# A nanobody against an exposed strand surface of janus-A

The site on sex-regulated protein janus-A posed a problem of mixed chemistry. Its strands and loops presented a leucine and exposed backbone among charged side chains, so a binder had to cover nonpolar surface while leaving nearby polar groups with a partner or access to water.

Target sequence: MASAVIPQVKDVDIDASGVFKYILIKLSSAASDGKLVDKLIVRGYAECPFHADINDQVTSDLQKLKSSKVIQDWRTKVLGGGRIQHDPEDKKILVYGYSQGYGKADHQLTVDILKTAYPDYSITYSDEGY

Starting nanobody (VHH): EVQLVESGGGLVQPGGSLRLSCAASGFTFSDYSMSWVRQAPGKGLEWIGLIYPEGKTLYNPSLKSLVTISRDNSKNTLYLQMNSLRAEDTATYYCARYEVDDGEPDYWGQGTTVTVSS

Folding the sequences together gives this model.
């Protein structure tokens, strides 16, 4: 059977506005024949003071889905972090910065993913800043 | 030359337990995800589960409660613990290595046979 994890987990879950930390995560699962499948997901929440807190929240959310039998087993690997400035009034998102613990995410990948969720936004990144 | 050698198979009574080993050589074992696969007589291959380099495991949901996969990177060895064995667990058990970028096995061992019978 195909992995139940990948289609049931959103590609993007970020706060609706403001400036907050984010992490880029590789989410992995196995199909019924053992073929590994994965995708990149973006998570960011102003309520999380550290990048590691975001990962803890994501892990908790995925565990709840598994306990409710919505998804099966998964593996996550944080690929890096940064910050997102989300301006819904101007339909703009800026991705920048880095995580001290996880390093700098490849912000171009994050922008590409965000564009699928916000197709009418101006989404840009900077490799500078924190 | 990549080599994977399974051992620990044999005859076991129903309800028994067995631990299989897979000795790896010819590559940096600690960099690779590894899996166990079995083939019952006259049947196709059935994936049991896999283990990532850091120890995270993913299992075939139908077998999850029956097996435990572990690894010892210092000994280049992959393990499969099986408990509460039943006749339908009779099979040849293979270990396999995952190619890093492909998500599919690229090297297989020769297998070790487990027979569950009174």
């Amino acid at each position: 059977m195909a992995s139940a994890v990948i289609p049931q987990v959103k590609d993007v879950d970020i706060d609706a506005s403001g400036v907050f930390k984010y992490i880029l995560i590789k989410l992995s699962s196995a199909a019924s024949d053992g073929k590994l499948v994965d995708k990149l997901i973006v998570r960011g929440y102003a309520e999380c003071p550290f990048h590691a807190d975001i990962n803890d929240q994501v892990t908790s959310d995925l565990q709840k889905l598994k306990s409710s039998k919505v998804i099966q087993d998964w593996r996550t690997k944080v690929l890096g972090g940064g910050r997102i400035q989300h301006d819904p009034e101007d339909k703009k998102i800026l991705v920048y910065g880095y995580s001290q613990g996880y390093g700098k995410a490849d912000h171009q990948l994050t922008v590409d993913i965000l564009k699928t969720a916000y197709p009418d936004y101006s989404i840009t990144y900077s490799d500078e800043g924190y | 030359e990549v080599q994977l050698v399974e051992s620990g198979g044999g005859l076991v009574q129903p309800g028994g337990s067995l631990r299989l080993s897979c000795a790896a050589s010819g590559f940096t074992f600690s960099d690779y995800s590894m899996s166990w696969v079995r083939q019952a007589p006259g049947k196709g291959l059935e994936w049991i589960g896999l283990i990532y380099p850091e120890g995270k495991t993913l299992y075939n949901p139908s077998l999850k409660s029956l097996v435990t996969i572990s690894r010892d990177n210092s000994k280049n060895t992959l393990y499969l613990q099986m408990n509460s064995l039943r006749a339908e667990d009779t099979a040849t058990y293979y270990c396999a290595r995952y190619e890093v970028d492909d998500g599919e096995p690229d090297y297989w061992g020769q297998g070790t046979t487990v027979t569950v019978s009174s």

Residues were numbered sequentially along each chain, not by an antibody scheme. All structures and effects on binding came from computation rather than experiment.

In the starting model, the binder's CDR2 lay against target Ser29, Leu36 and Asp73 to Arg75. CDR3 met target Gly34 to Leu36, and framework Trp47 rested on target Ala30, Asp33 and Gly34. Each variant was made from the best design so far and compared with it.

## 1. p.Tyr52Glu

The p.Tyr52Glu variant underperformed the starting design by a wide margin in silico. Tyr52, in CDR2, had packed against target Arg75, whereas the glutamate variant had no reliable pose. Glutamate can pair with arginine, but that possibility apparently did not make up for losing a broad ring.

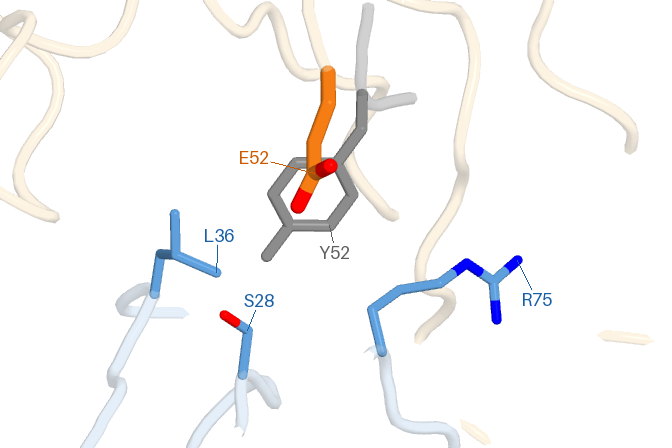
Close-up of p.Tyr52Glu, with the old side chain gray, the new one orange, and target Ser28, Leu36 and Arg75 blue. The close-ups each come from a single predicted structure, whose polar contacts are dashed; some don't hold up in repeat predictions, and the text doesn't count them.

## 2. p.Lys56Ser

With p.Lys56Ser, the nanobody underperformed in silico. This CDR2 lysine had hydrogen-bonded to the backbone of target Trp74 and lain along target Arg75. The variant could not be placed with confidence, and serine was probably too short to reach either partner.

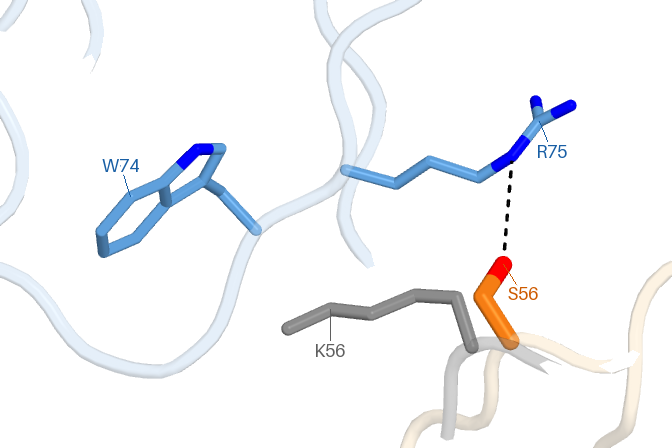
The p.Lys56Ser substitution beside target Trp74 and Arg75.

## 3. p.Tyr98Gln

In CDR3, p.Tyr98Gln underperformed heavily in silico. Binder Tyr98 had hydrogen-bonded to the backbone of target Gly34 while packing against Gly34 and Leu36. No dependable pose emerged with glutamine, which can form hydrogen bonds but presumably lacked the ring's reach and rigidity.

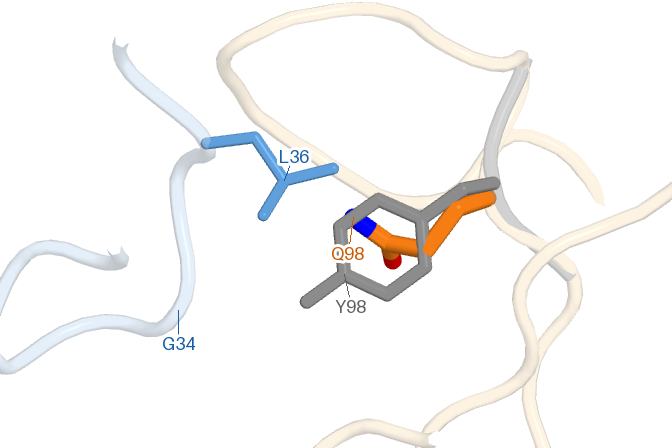
The p.Tyr98Gln variant laid onto the earlier pose, with target Gly34 and Leu36.

## 4. p.Tyr52Gln

The p.Tyr52Gln substitution fell far below the starting design in silico. The ring that had met target Arg75 was gone, and the binding geometry became uncertain. Since neutral glutamine also fared poorly, lost packing seemed a better explanation than charge for the glutamate result.

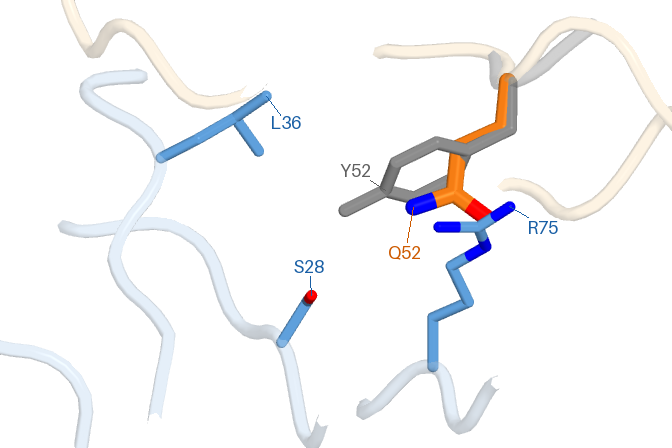
The p.Tyr52Gln variant overlaid on the earlier pose, near target Ser28, Leu36 and Arg75.

## 5. p.Tyr98Phe

The variant carrying p.Tyr98Phe greatly underperformed in silico. It kept a ring like the one that had covered target Gly34 and Leu36, yet gave no trustworthy pose. Only the hydroxyl had been removed, which suggested that its hydrogen bond to the Gly34 backbone helped anchor the binder.

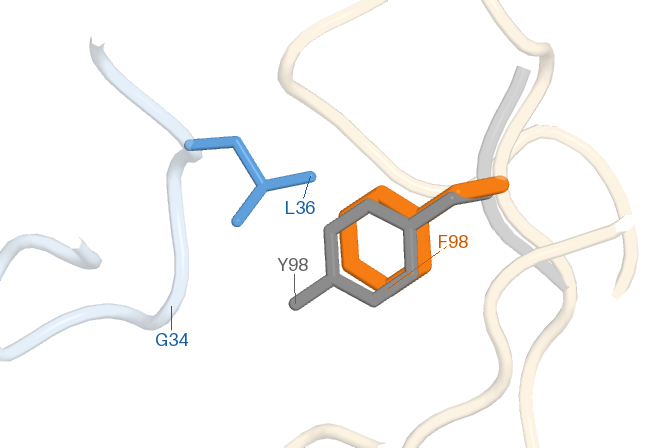
The p.Tyr98Phe variant superimposed on the earlier pose, with target Gly34 and Leu36.

## 6. p.Tyr52Asp

A large drop in silico followed p.Tyr52Asp. No convincing arrangement replaced the tyrosine's packing against target Arg75. Aspartate is even shorter than glutamate, and the result again implied that an opposite charge could not stand in for an aromatic face here.

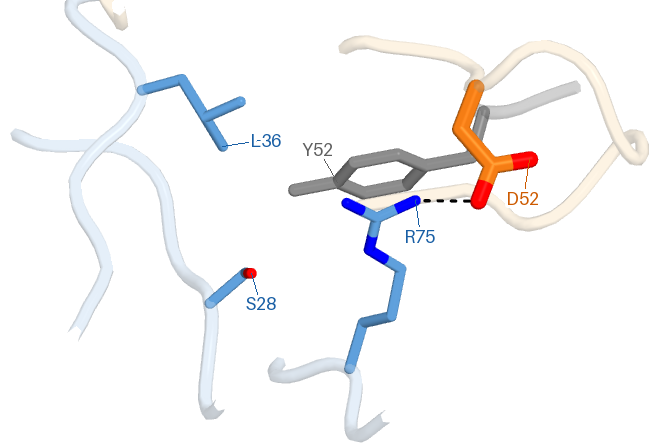
The p.Tyr52Asp substitution with target Ser28, Leu36 and Arg75.

## 7. p.Leu50Arg

In silico, p.Leu50Arg severely underperformed the starting design. Binder Leu50, in CDR2, had made a nonpolar contact with target Leu36, and the arginine variant's placement was unresolved. A long, charged side chain was probably costly to bury against that leucine.

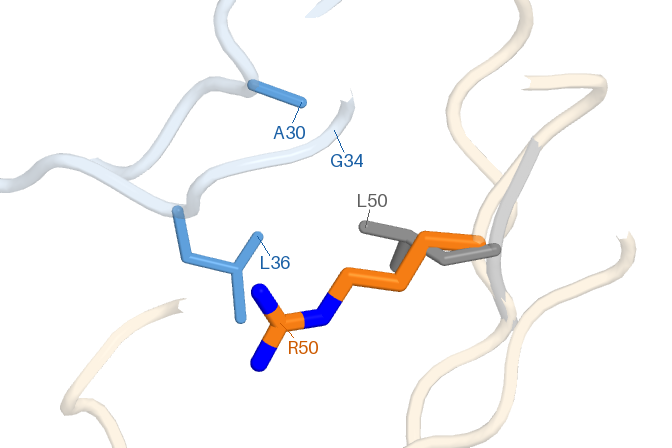
The p.Leu50Arg variant laid onto the earlier pose, beside target Ala30, Gly34 and Leu36.

## 8. p.Asp102Val

The p.Asp102Val variant outperformed the starting design in silico and became the best design so far. In CDR3, Asp102 had made no steady contact with the target, while valine just grazed target Leu36 and Asp38. Elsewhere, binder Lys56 lost its hydrogen bond to the backbone of target Trp74. Removing a negative charge near target Asp38 may have helped in this sequence context, but such faint contacts did not clearly explain the gain.

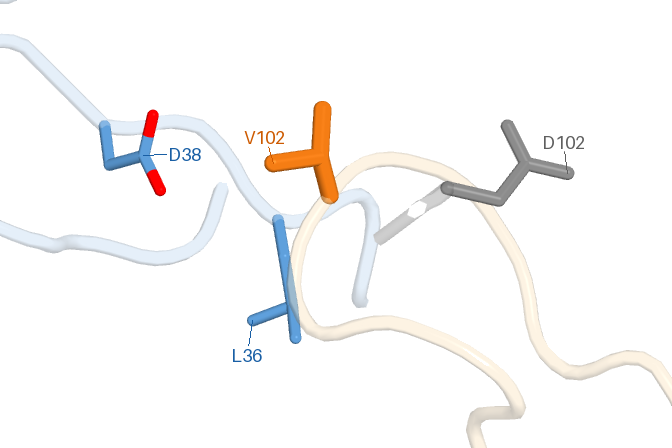
The p.Asp102Val substitution near target Leu36 and Asp38, with the old binder laid onto the new pose.

## 9. p.Asp101Ile

Added to the Val102 design, p.Asp101Ile underperformed it substantially in silico. Asp101 of CDR3 had only brushed target Leu36, Asp38 and Arg75, yet its replacement left no reliable pose. Those light contacts did not account for the loss. The aspartate may have supported the loop's shape or complemented the charge of target Arg75.

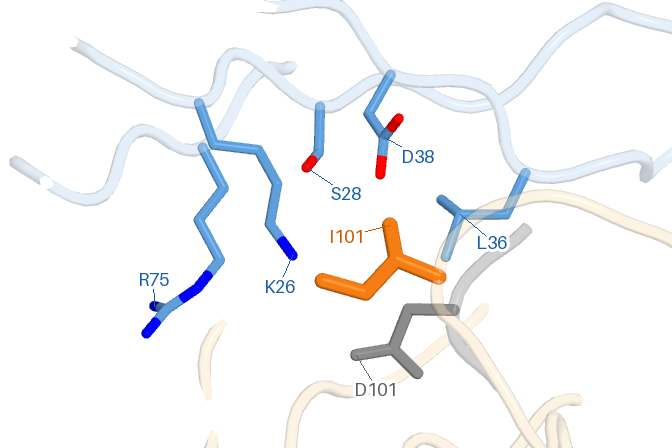
The p.Asp101Ile substitution among target Lys26, Ser28, Leu36, Asp38 and Arg75.

## 10. p.Tyr52Arg

With p.Tyr52Arg, the nanobody trailed far behind the best design so far in silico. Tyrosine's packing against target Arg75 gave way to an ill-defined complex. Besides removing the ring, the substitution probably brought two positive charges together.

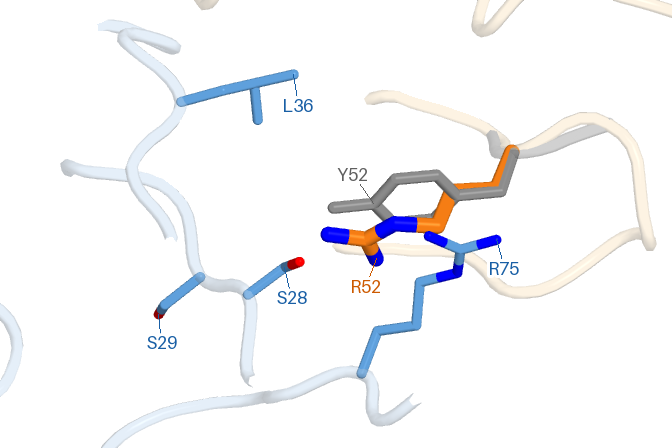
The p.Tyr52Arg variant overlaid on the earlier pose, with target Ser28, Ser29, Leu36 and Arg75.

## 11. p.Tyr52Phe

The p.Tyr52Phe substitution outperformed the best design so far in silico and was carried forward with Val102. Phenylalanine retained the contact with target Arg75 and also packed against target Ser28 and Leu36. Without a hydroxyl to solvate, the ring may have settled more closely onto this patch. The same chemical change had been costly at binder position 98, where tyrosine had a hydrogen-bond partner on the target.

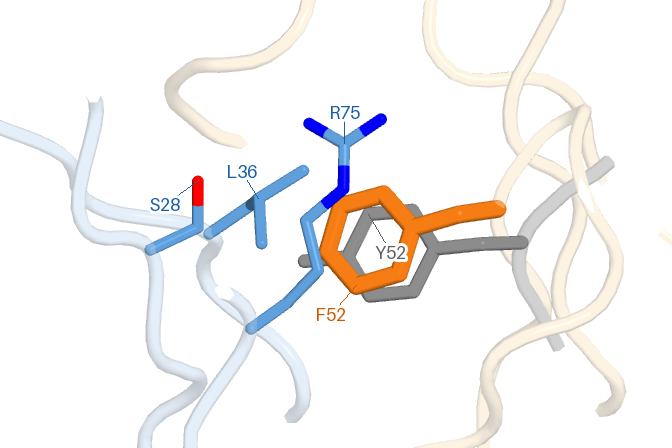
The p.Tyr52Phe substitution beside target Ser28, Leu36 and Arg75.

## 12. p.Gly103Glu

Against the design with Phe52 and Val102, p.Gly103Glu underperformed in silico. This CDR3 position kept its backbone-to-backbone hydrogen bond with target Leu36, and glutamate added packing on the same residue. The contacts therefore did not explain the decline. Glycine's conformational freedom may have suited the loop better.

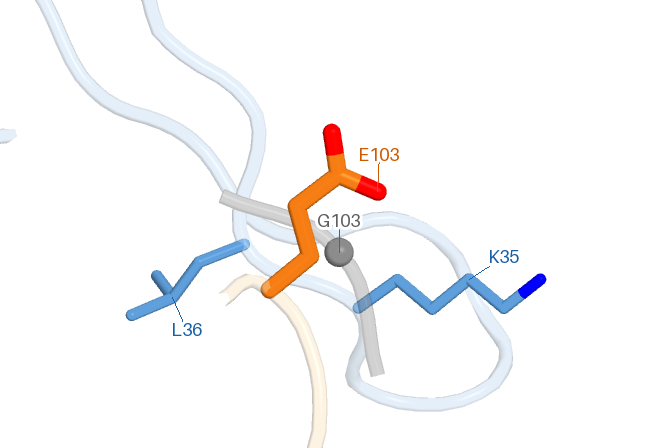
The p.Gly103Glu substitution with target Lys35 and Leu36.

## 13. p.Glu54Trp

The p.Glu54Trp variant underperformed sharply in silico. Glu54 of CDR2 had formed a salt bridge with target Arg75, and with tryptophan no credible pose was found. The lost charge pair was a likely cause, although the added bulk could also have contributed.

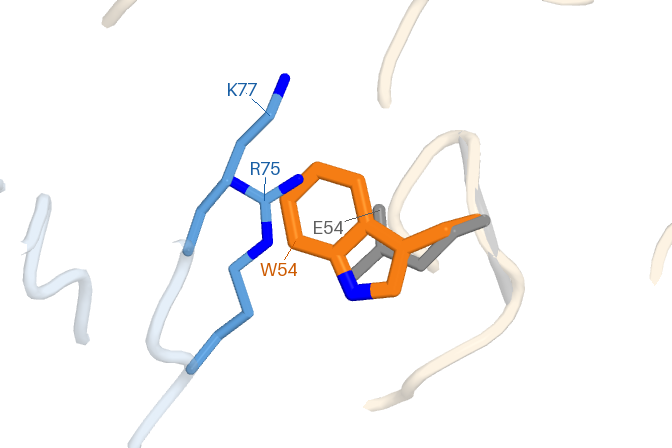
The p.Glu54Trp variant superimposed on the earlier pose, near target Arg75 and Lys77.

## 14. p.Val102Asp

The reversion p.Val102Asp roughly matched the best design so far in silico, and Val102 was retained. Valine had skimmed target Leu36 and Asp38, whereas aspartate skimmed target Lys35 and Leu36. Binder Trp47 also lost its packing against target Ser32. With Phe52 present, valine's earlier advantage was no longer evident, suggesting that this peripheral position depended on its context.

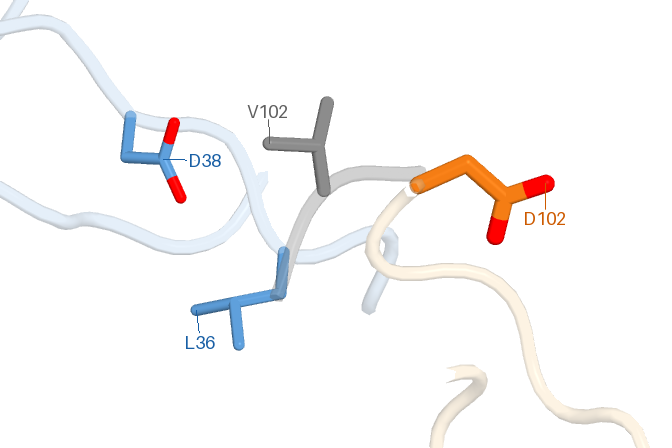
The p.Val102Asp substitution beside target Leu36 and Asp38.

## 15. p.Tyr98Asp

In silico, p.Tyr98Asp underperformed by a large margin. Tyrosine had supplied a hydrogen bond to the backbone of target Gly34 and packing against target Leu36, and without it the binder could not be positioned reliably. Like glutamine and phenylalanine, aspartate presumably could not fill both roles.

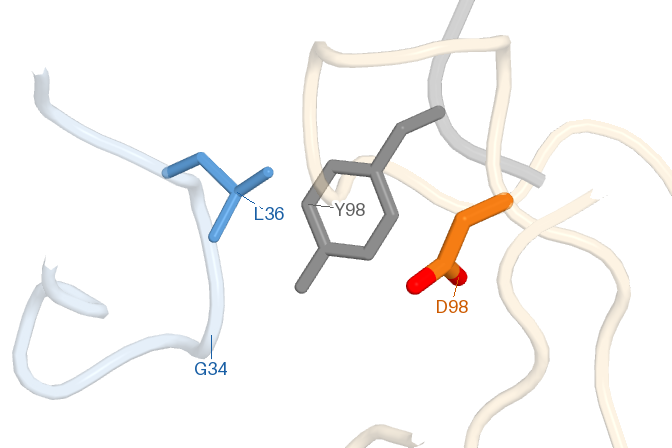
The p.Tyr98Asp substitution with target Gly34 and Leu36.

## 16. p.Leu58Trp

The p.Leu58Trp variant greatly underperformed the best design so far in silico. Leu58 of CDR2 had packed against target Ser29, Asp73 and Trp74. Tryptophan kept these partners and also reached target Ser28, Ala30, Leu36 and Arg75.

Its neighbours, however, lost contacts. Binder Trp47 no longer packed against target Ser32, binder Phe52 lost target Leu36, and a salt bridge between binder Lys56 and target Asp73 disappeared. The larger ring seemed to gain its contacts by disturbing the surrounding fit.

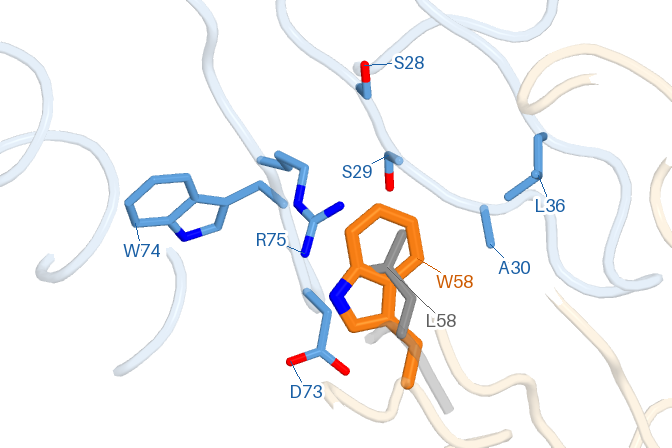
The p.Leu58Trp substitution among target Ser28, Ser29, Ala30, Leu36, Asp73, Trp74 and Arg75.

## What the predictions favored

The best design overall was variant 11, which combined p.Tyr52Phe with p.Asp102Val. It far outperformed the starting design in silico, and its interface was predicted with confidence.

Final nanobody: EVQLVESGGGLVQPGGSLRLSCAASGFTFSDYSMSWVRQAPGKGLEWIGLIFPEGKTLYNPSLKSLVTISRDNSKNTLYLQMNSLRAEDTATYYCARYEVDVGEPDYWGQGTTVTVSS

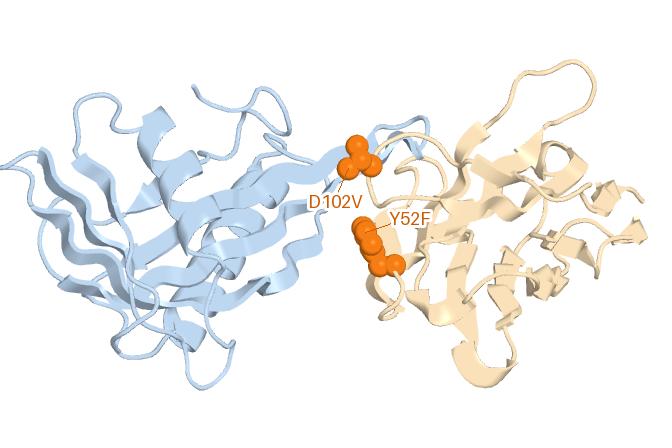
The final complex, with the target pale blue, the binder pale orange and the side chains that differ from the start as orange spheres.

The predictions favored a binder organized around target Leu36 and Arg75. Target Leu36 was best met by a nonpolar leucine at binder position 50, a glycine at 103 pairing with its backbone, and a tyrosine at 98 that also hydrogen-bonded to target Gly34. Phenylalanine at binder position 52 spanned both target residues.

Around target Arg75, the models preferred an acidic side chain at binder position 54, a long lysine at 56 that paired with target Asp73, and a moderately sized leucine at 58. Framework Trp47 covered target Ala30 and Ser32 to Gly34, although it was never varied. In CDR3, Asp101 was worth keeping despite its light contacts, while position 102 accepted valine or aspartate once Phe52 was present.

The predictions disfavored polar or charged replacements for the ring at binder position 52, loss of the hydroxyl or ring at 98, arginine at 50, a short serine at 56, isoleucine at 101, glutamate at 103, and bulky tryptophan at 54 or 58.